Substitutions in a minibinder against a DeoR family transcriptional regulator

The binder covers an arginine-rich surface of a DeoR family transcriptional regulator from Bacillota, where helical segments lie beside a histidine-bearing loop. All structures here are predicted, and the changes in binding come from a computational assessment of them, not from measurement.

Target sequence: MYQEERMNKILEYLKINKRIKVDEICKMCNVSRDTARRDLVNLEKEGAILRTHGGAILPNTRGKVKNYEDRLLAYPAEKNL

Starting design, a 68-residue minibinder: PPPPGFLSYDEIWRLEDEIEKRFAKETGYSLEVVQKAGQDFLDENQEPFFTAERFTNLMVAYLKRKLQ

Co-folded model of the target and the binder:
């Protein structure tokens, strides 16, 4: 599966599910963990996704993560209240 | 970029790989089994940022709890 086709599948999954895990990419696209991670790095560089520790989510806006606070919203738990 | 002293996502994924290899070697579990538990740790942990020390301590504790 070509990289462009694979990245489009990831984005289509995210449009429906709002989030995707790295292992879901591996299963869906039949690729290694390293390949799936590289795809997420590329999508992040394009501003199409926000990375998480285990995968990716759609941004709150059309574009990109704009600041530290947007990352906190992606991870709702904050230790120091 | 992450705040000073906290890992980037690239650094987290690299550190995860290192911890998984070391844990598998020390315990005798296959790397595949340890990698699945490591992915579960990443998926379940909701902390927005980690230092290397904190990530390592939490991940090792998780692996011990899940596999041992």
């Amino acid at each position: 599966m070509y990289q462009e086709e694979r990245m489009n599948k990831i984005l289509e999954y995210l449009k429906i599910n709002k989030r995707i895990k790295v292992d879901e990419i591996c299963k869906m696209c039949n690729v290694s963990r390293d390949t799936a991670r590289r795809d997420l790095v590329n999508l992040e560089k394009e501003g199409a996704i926000l990375r998480t520790h285990g995968g990716a989510i759609l941004p709150n806006t059309r574009g990109k993560v704009k600041n530290y606070e947007d990352r906190l919203l992606a991870y709702p738990a904050e230790k120091n209240l | 970029p992450p705040p000073p002293g906290f890992l980037s996502y690239d650094e987290i994924w690299r550190l995860e790989d290192e911890i998984e290899k070391r844990f598998a070697k020390e315990t005798g579990y296959s790397l595949e089994v340890v990698q699945k538990a490591g992915q579960d740790f990443l998926d379940e942990n909701q902390e927005p940022f980690f230092t290397a020390e904190r990530f390592t301590n939490l991940m090792v504790a998780y692996l011990k709890r899940k596999l041992q």

In the starting complex, the binder's first helix forms salt bridges from Asp10 to target Arg51, from Glu16 and Asp17 to target Arg33 and Arg37, and from Glu20 to target Arg33. On the same helix, Tyr9 and Ile12 lie against the target's His53 loop, and Trp13 rests among target Arg37, Leu40 and Arg51. The binder's second helix reaches target Lys21, Asp23 and His53. Each step makes substitutions in the baseline, meaning the best design up to that point.

Step 1. In the computational screen, E16A, E20L and Q46F together are predicted to weaken binding greatly. Binder Glu16 and Glu20 lose the carboxylates that pair with target arginines, while loop residue Gln46 only grazes target Tyr75, Pro76 and Ala77 beforehand. The variant cannot be placed reliably on the target. Lost charge pairing is a plausible cause, although the substitutions are not separated, and the starting design remains the baseline.

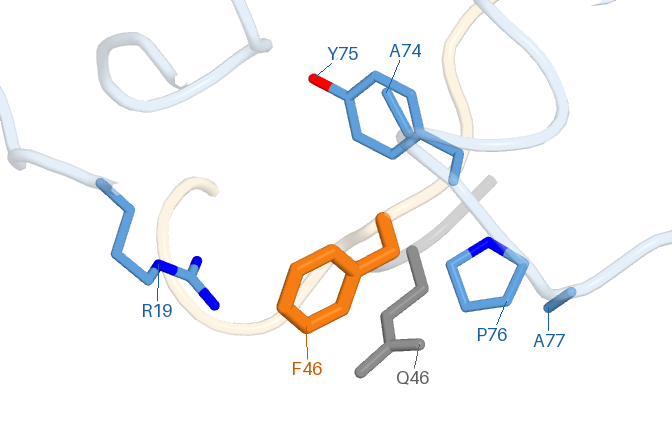
Q46F near target Tyr75, Pro76 and Ala77, with the variant laid onto the earlier pose, the old side chain gray, the new one orange and target residues blue. Only one of the repeated predictions is pictured each time, with dashes for its possible hydrogen bonds; a bond that most other predictions lack is treated as absent in the text.

Step 2. In the D10Y, W13L and D17L variant, the binder's predicted hold on the target is much weaker. These first-helix substitutions remove acids that pair with target Arg51, Arg33 and Arg37, along with an indole that hydrogen-bonds to the target's His53 backbone. Leucine's side chain can supply neither interaction. No dependable pose emerges, so the cost cannot be assigned to one position, and none of the changes is kept.

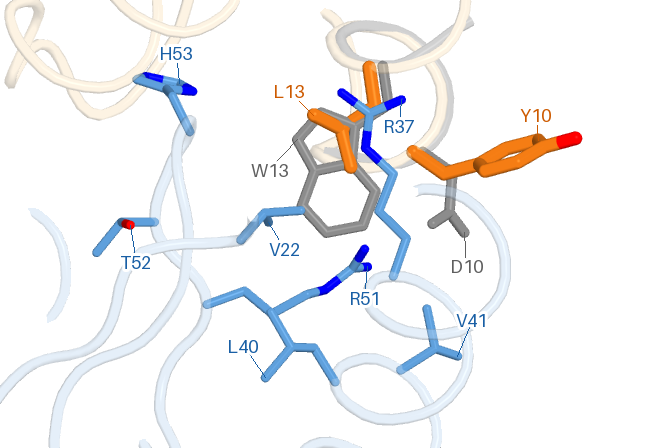
W13L and D10Y, laid onto the earlier pose, with target Arg37, Leu40, Arg51 and His53.

Step 3. When V33A is introduced into the baseline, predicted binding improves. Binder position 33, in the second helix, makes no lasting contact with the target as either valine or alanine. Elsewhere, binder Pro48 stops touching target Leu72, which does not explain the gain. V33A is carried forward.

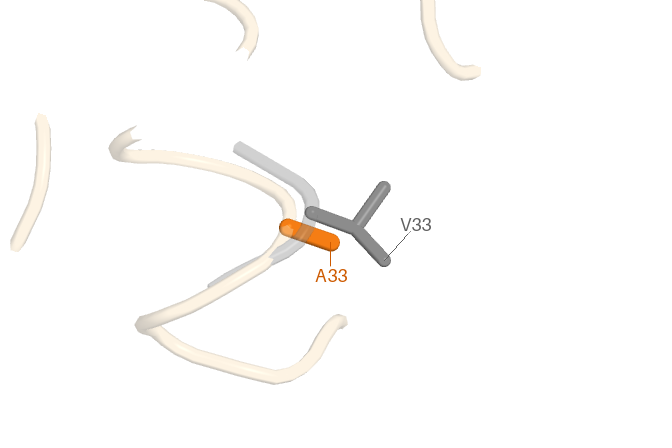
V33A, with no target residue near enough to be drawn.

Step 4. Once D10I, E16F and E20D are made, the binder is expected to bind far more loosely. Hydrophobic side chains replace the first-helix acids facing target Arg51, Arg33 and Arg37, while binder position 20 keeps its charge on a shorter side chain. The variant's position on the target is uncertain. As in steps 1 and 2, stripping acids from this helix probably suits the basic surface poorly. The baseline stands.

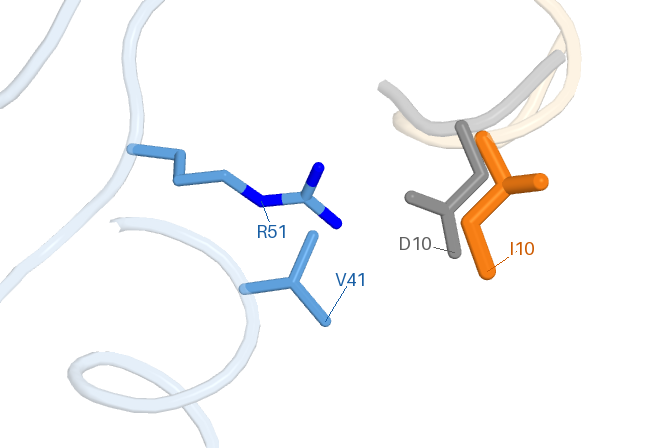
D10I, laid onto the earlier pose, beside target Val41 and Arg51.

Step 5. With L58E included, the binder is predicted to underperform the baseline. Neither leucine nor glutamate at this third-helix position contacts the target consistently. The backbone of binder Asn45 gains a hydrogen bond to target His53, so the contacts offer no reason for the decline. The substitution is set aside.

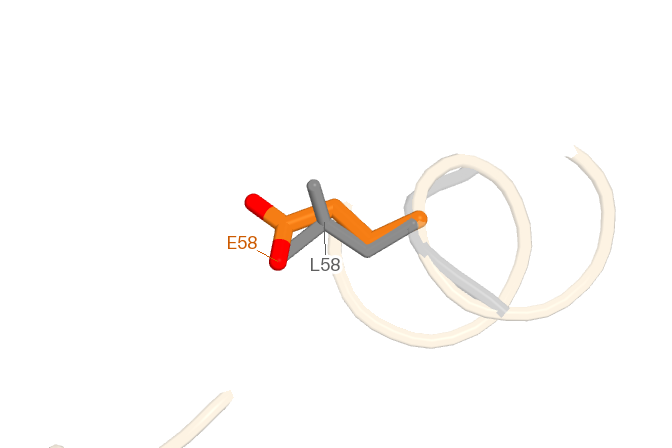
L58E, with the old binder laid onto the new pose and no target residue within drawing range.

Step 6. With Y9R and D10N applied, computed binding is roughly maintained. Binder Tyr9 lies against target Arg51, Thr52, His53 and Arg71, and hydrogen-bonds to the last. In a shifted pose, Arg9 loses target Arg71 but keeps the loop contacts and bonds to the Arg51 backbone. Binder Asn10 replaces the salt bridge to target Arg51 with a hydrogen bond. The new polar contacts may offset those lost, and the baseline is unchanged.

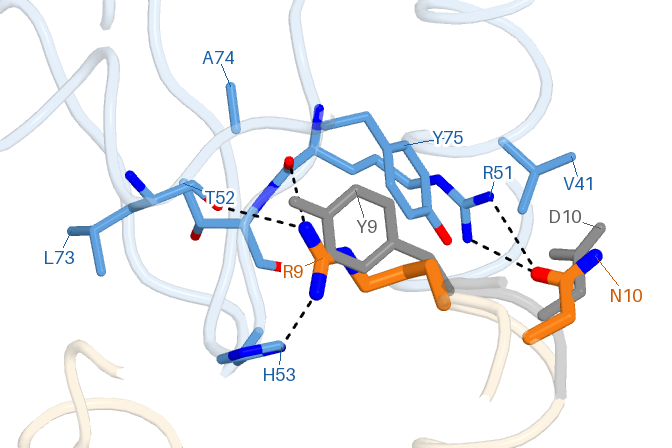
Y9R and D10N beside target Arg51, Thr52 and His53.

Step 7. In the screen, W13D, Q39M and Q46E are predicted to weaken binding sharply. The binder gives up the broad ring of Trp13 and the amide of second-helix Gln39, which in this baseline hydrogen-bonds to the backbone of target Gly54. Methionine has no equivalent donor. Binder Gln46 has only marginal contacts to lose. With no reliable pose, the separate effects remain unresolved, and the variant is dropped.

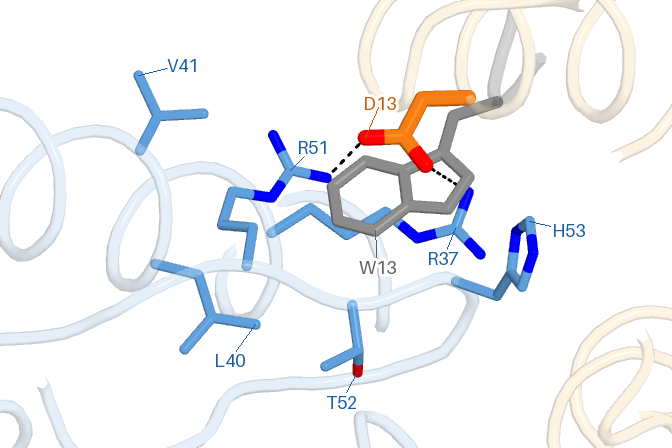
W13D among target Arg37, Leu40, Arg51 and His53.

Step 8. In the Q39H variant, the modelled hold on the target is weaker. The complex is too uncertain to show what histidine touches, but its rigid ring may be unable to reproduce the bond from the flexible binder Gln39 to the target's Gly54 backbone. Glutamine is retained.

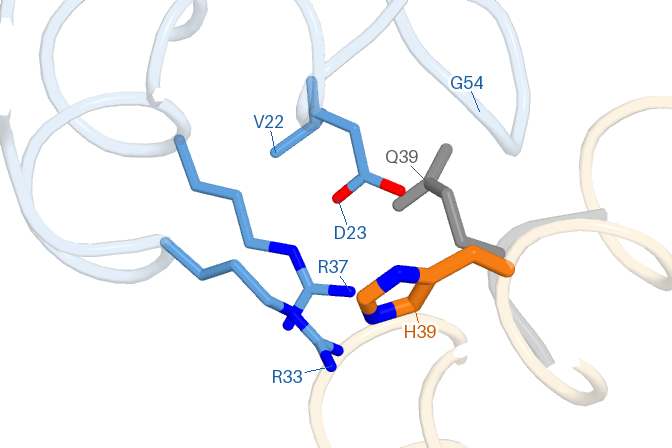
Q39H with target Asp23, Arg33, Arg37 and Gly54.

Step 9. When E20T, Q39N and D43T enter the baseline, predicted binding holds about steady. Binder Thr20 only brushes target Arg33, where glutamate forms a salt bridge, and Thr43 still rests on target Lys21. The pose shifts, and binder Asn39 hydrogen-bonds to target Asp23 and Arg33 instead of Gly54. These bonds may balance both the lost bridge and a new approach of binder Asp40 to the similarly charged target Asp23. Nothing is carried forward.

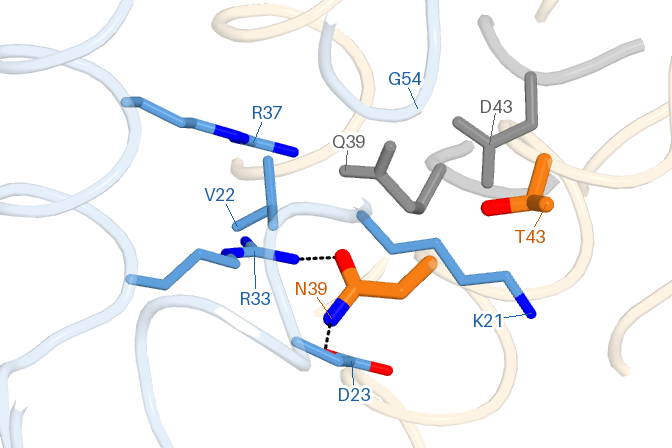
Q39N and D43T near target Lys21, Asp23, Arg33 and Gly54.

Step 10. Once W13D and R54K are made, the binder is expected to bind much as before. Binder Asp13 loses tryptophan's contact with target Leu40 and its bond to the His53 backbone, but forms salt bridges with target Arg37 and Arg51. Binder position 54, in the third helix, has no persistent contact either way. Charge pairing appears to compensate for the ring, suggesting that W13D alone does not account for step 7. The baseline keeps Trp13 and Arg54.

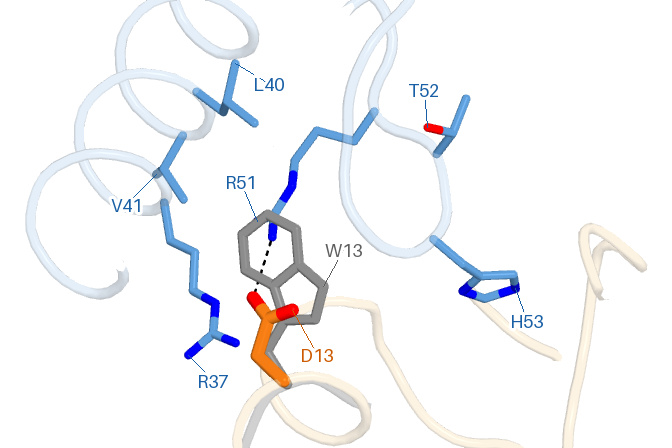
W13D with target Arg37, Leu40, Val41 and Arg51.

Step 11. With P3Q included, the binder is predicted to outbind the baseline by a wide margin. Pro3, in the binder's opening loop, touches target Tyr68, whereas Gln3 has no stable partner. The pose shifts: binder Gln39 gains a hydrogen bond to the backbone of target Asp23, and binder Asn45 and Phe49 take over from Glu47 and Phe50 in backbone bonding and packing at target His53. The benefit probably reflects this reseating more than any glutamine contact. P3Q joins the baseline.

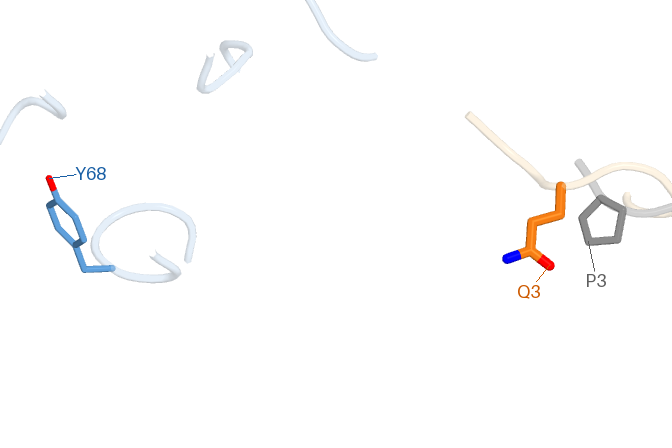
P3Q and target Tyr68.

Step 12. With W13Y applied, computed binding is greatly reduced. The variant has no trustworthy pose. Although aromatic, tyrosine may be unable to match tryptophan's combination of packing and bonding to the target's His53 backbone, and it lacks the charge that seems to compensate in aspartate. Binder Trp13 stays.

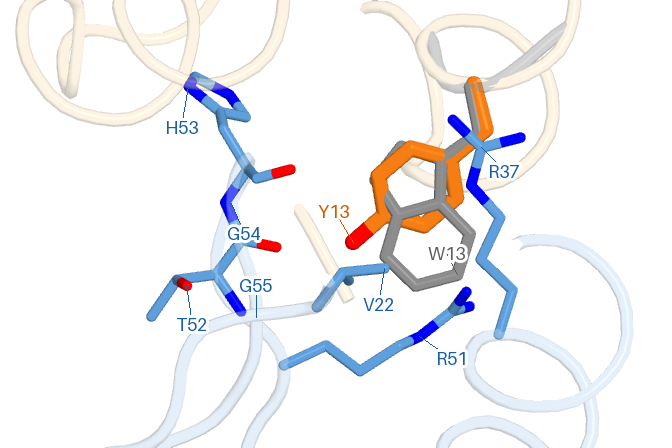
W13Y, laid onto the earlier pose, with target Arg37, Arg51, Thr52 and His53.

Step 13. In the screen, L58E on the present baseline is predicted to leave binding essentially unchanged. Binder position 58 again has no regular target contact. The difference from step 5 suggests that its effect depends on the surrounding design, and it is not adopted here.

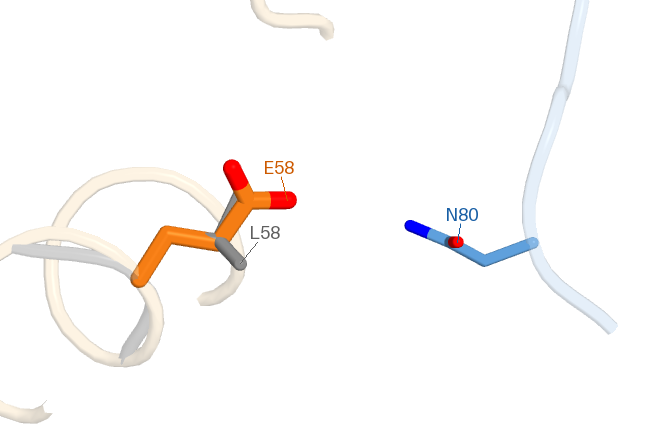
L58E and target Asn80, with the old binder laid onto the new pose.

Step 14. In the N57D variant, the binder's predicted hold is much weaker. Neither side chain at this third-helix position engages the target steadily, yet binder Gln35 loses its packing against target Arg33. The added charge may act indirectly, but the contacts explain little of so large a decline. Binder Asn57 is retained.

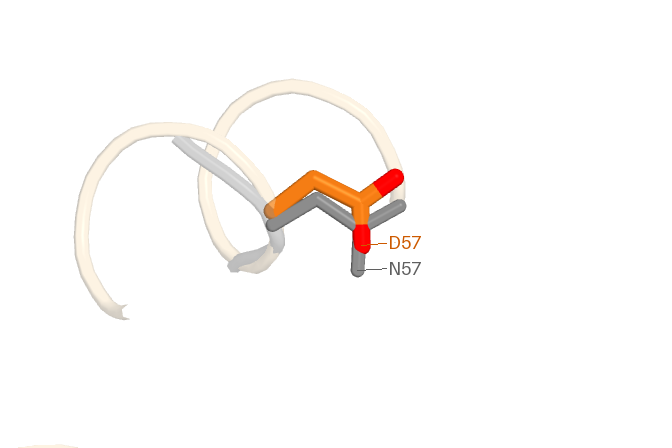
N57D, with the old binder laid onto the new pose and no target residue close enough to show.

Step 15. When D43T and F50P are introduced, modelled binding improves. Binder Asp43 forms a salt bridge with target Lys21 in this baseline, while Thr43 scarcely reaches it. Binder loop position 50 has no sustained contact before or after. Elsewhere, binder Gln39 settles against target Lys21, and the Gln35 backbone gains a hydrogen bond to target Arg33. Proline may restrain the loop usefully, though the two effects are not separated. Both substitutions are carried forward.

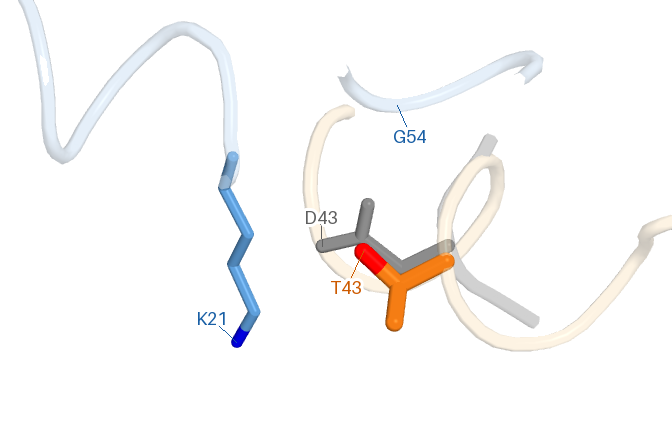
D43T beside target Lys21 and Gly54.

Step 16. Once T43R is made, the binder is expected to bind far more loosely. Replacing threonine's glancing contact, binder Arg43 brings a positive charge close to target Lys21, and binder Gln39 loses both its contact with that lysine and its bond to the target's Gly54 backbone. Repulsion and bulk are likely causes, consistent with the tolerance for smaller, neutral or acidic residues here. The baseline keeps Thr43.

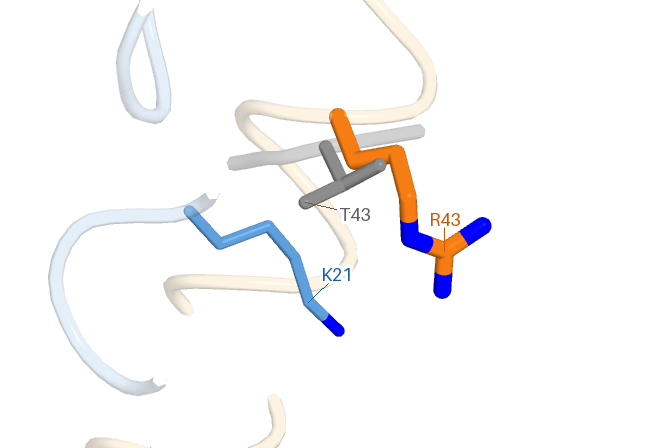
T43R beside target Lys21.

Step 17. With Q3P, T43D and L58E included, the binder is predicted to outbind the baseline. Binder Asp43 regains its packing and salt bridge with target Lys21, while Gln39 leaves that lysine. Binder positions 3 and 58 make no lasting target contacts. The restored bridge is a plausible contributor, but it is not isolated, and Gln3 appears dispensable in this setting. All three substitutions are kept.

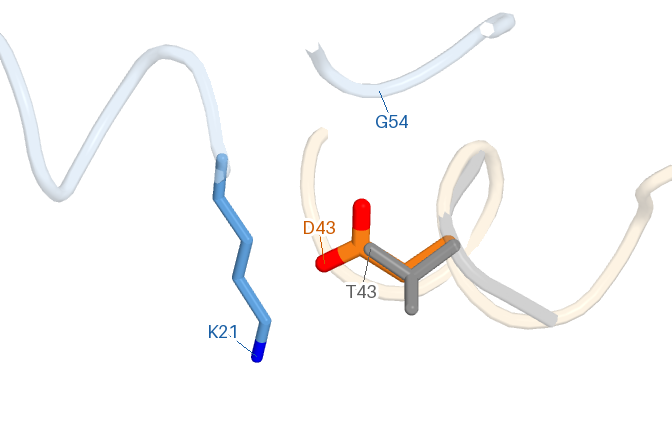
T43D with target Lys21 and Gly54.

Step 18. With Y9R and I12V applied, computed binding is strongly reduced. Binder Arg9 keeps tyrosine's loop contacts, adds hydrogen bonds to target Thr52 and His53, and touches target Tyr68. The smaller Val12 still meets target His53. However, the pose shifts, binder Gln39 loses its bond to the target's Asp23 backbone, and binder Leu42 leaves target Gly54. These second-helix losses may outweigh the local gains. Neither substitution is kept.

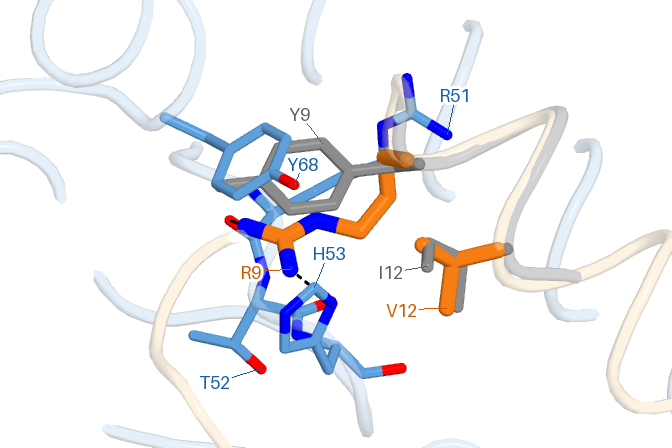
Y9R and I12V with target Arg51, Thr52, His53 and Tyr68, the old binder laid onto the new pose.

Step 19. In the screen, W13Y on this baseline is predicted to weaken binding greatly. Binder Tyr13 still lies against target Arg37 but loses Leu40 and Arg51, and bonds to the backbone of target Thr52 instead of His53. Binder Gln39 gains a contact with target Lys21. Both tryptophan and aspartate engage target Arg37 and Arg51 together, so tyrosine's failure to span them may explain the loss. Trp13 is retained.

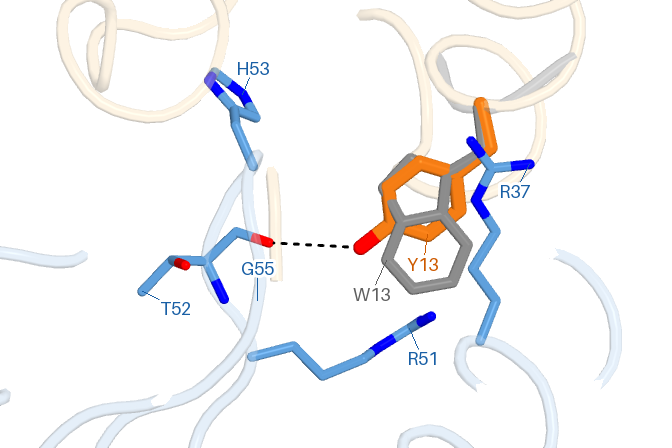
W13Y with target Arg37, Arg51, Thr52 and His53, the old binder laid onto the new pose.

The best design overall is the one from step 17: PPPPGFLSYDEIWRLEDEIEKRFAKETGYSLEAVQKAGQDFLDENQEPFPTAERFTNEMVAYLKRKLQ

It differs from the start by V33A, F50P and L58E, has a confidently modelled interface, and is predicted to bind far better. None of these new side chains contacts the target steadily, so they presumably act through the binder's shape or seating.

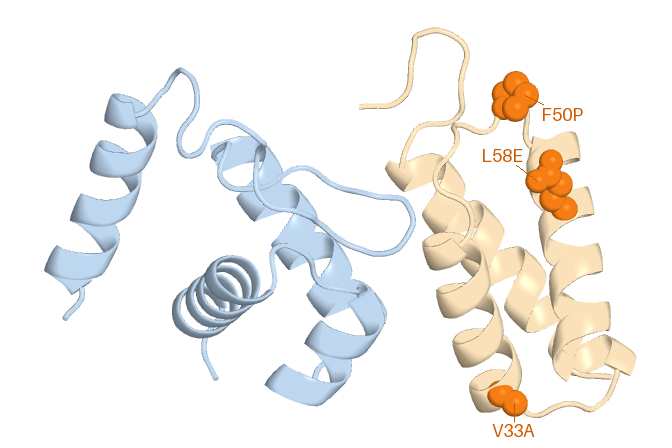
The whole final complex, with the target pale blue, the binder pale orange and the side chains that differ from the start as orange spheres.

Against this target, the predictions favor an acidic first helix, with binder Asp10 facing target Arg51 and binder Glu16, Asp17 and Glu20 facing the target's Arg33 and Arg37 patch. Neutral polar residues at binder positions 10 and 20 are tolerated in the combinations tried, whereas every combination that replaces these acids with hydrophobic residues fares much worse. Binder position 13 favors a side chain that engages both target Arg37 and Arg51: tryptophan does so while bonding to the His53 backbone, aspartate is tolerated in one setting, and tyrosine is disfavored.

Around target His53 and Gly54, the favored design supplies aromatic and aliphatic packing from binder Tyr9, Ile12, Leu42 and Phe49, plus a backbone hydrogen bond from Asn45. On the second helix, binder Gln35 lies against target Arg33, and the predictions prefer an amide at position 39 for hydrogen bonding near target Asp23. Opposite target Lys21, they favor aspartate or threonine at binder position 43 and disfavor arginine. They also argue against N57D and against pairing Y9R with I12V, both of which coincide with lost second-helix contacts, so a substitution is best judged by its predicted effect on the whole interface.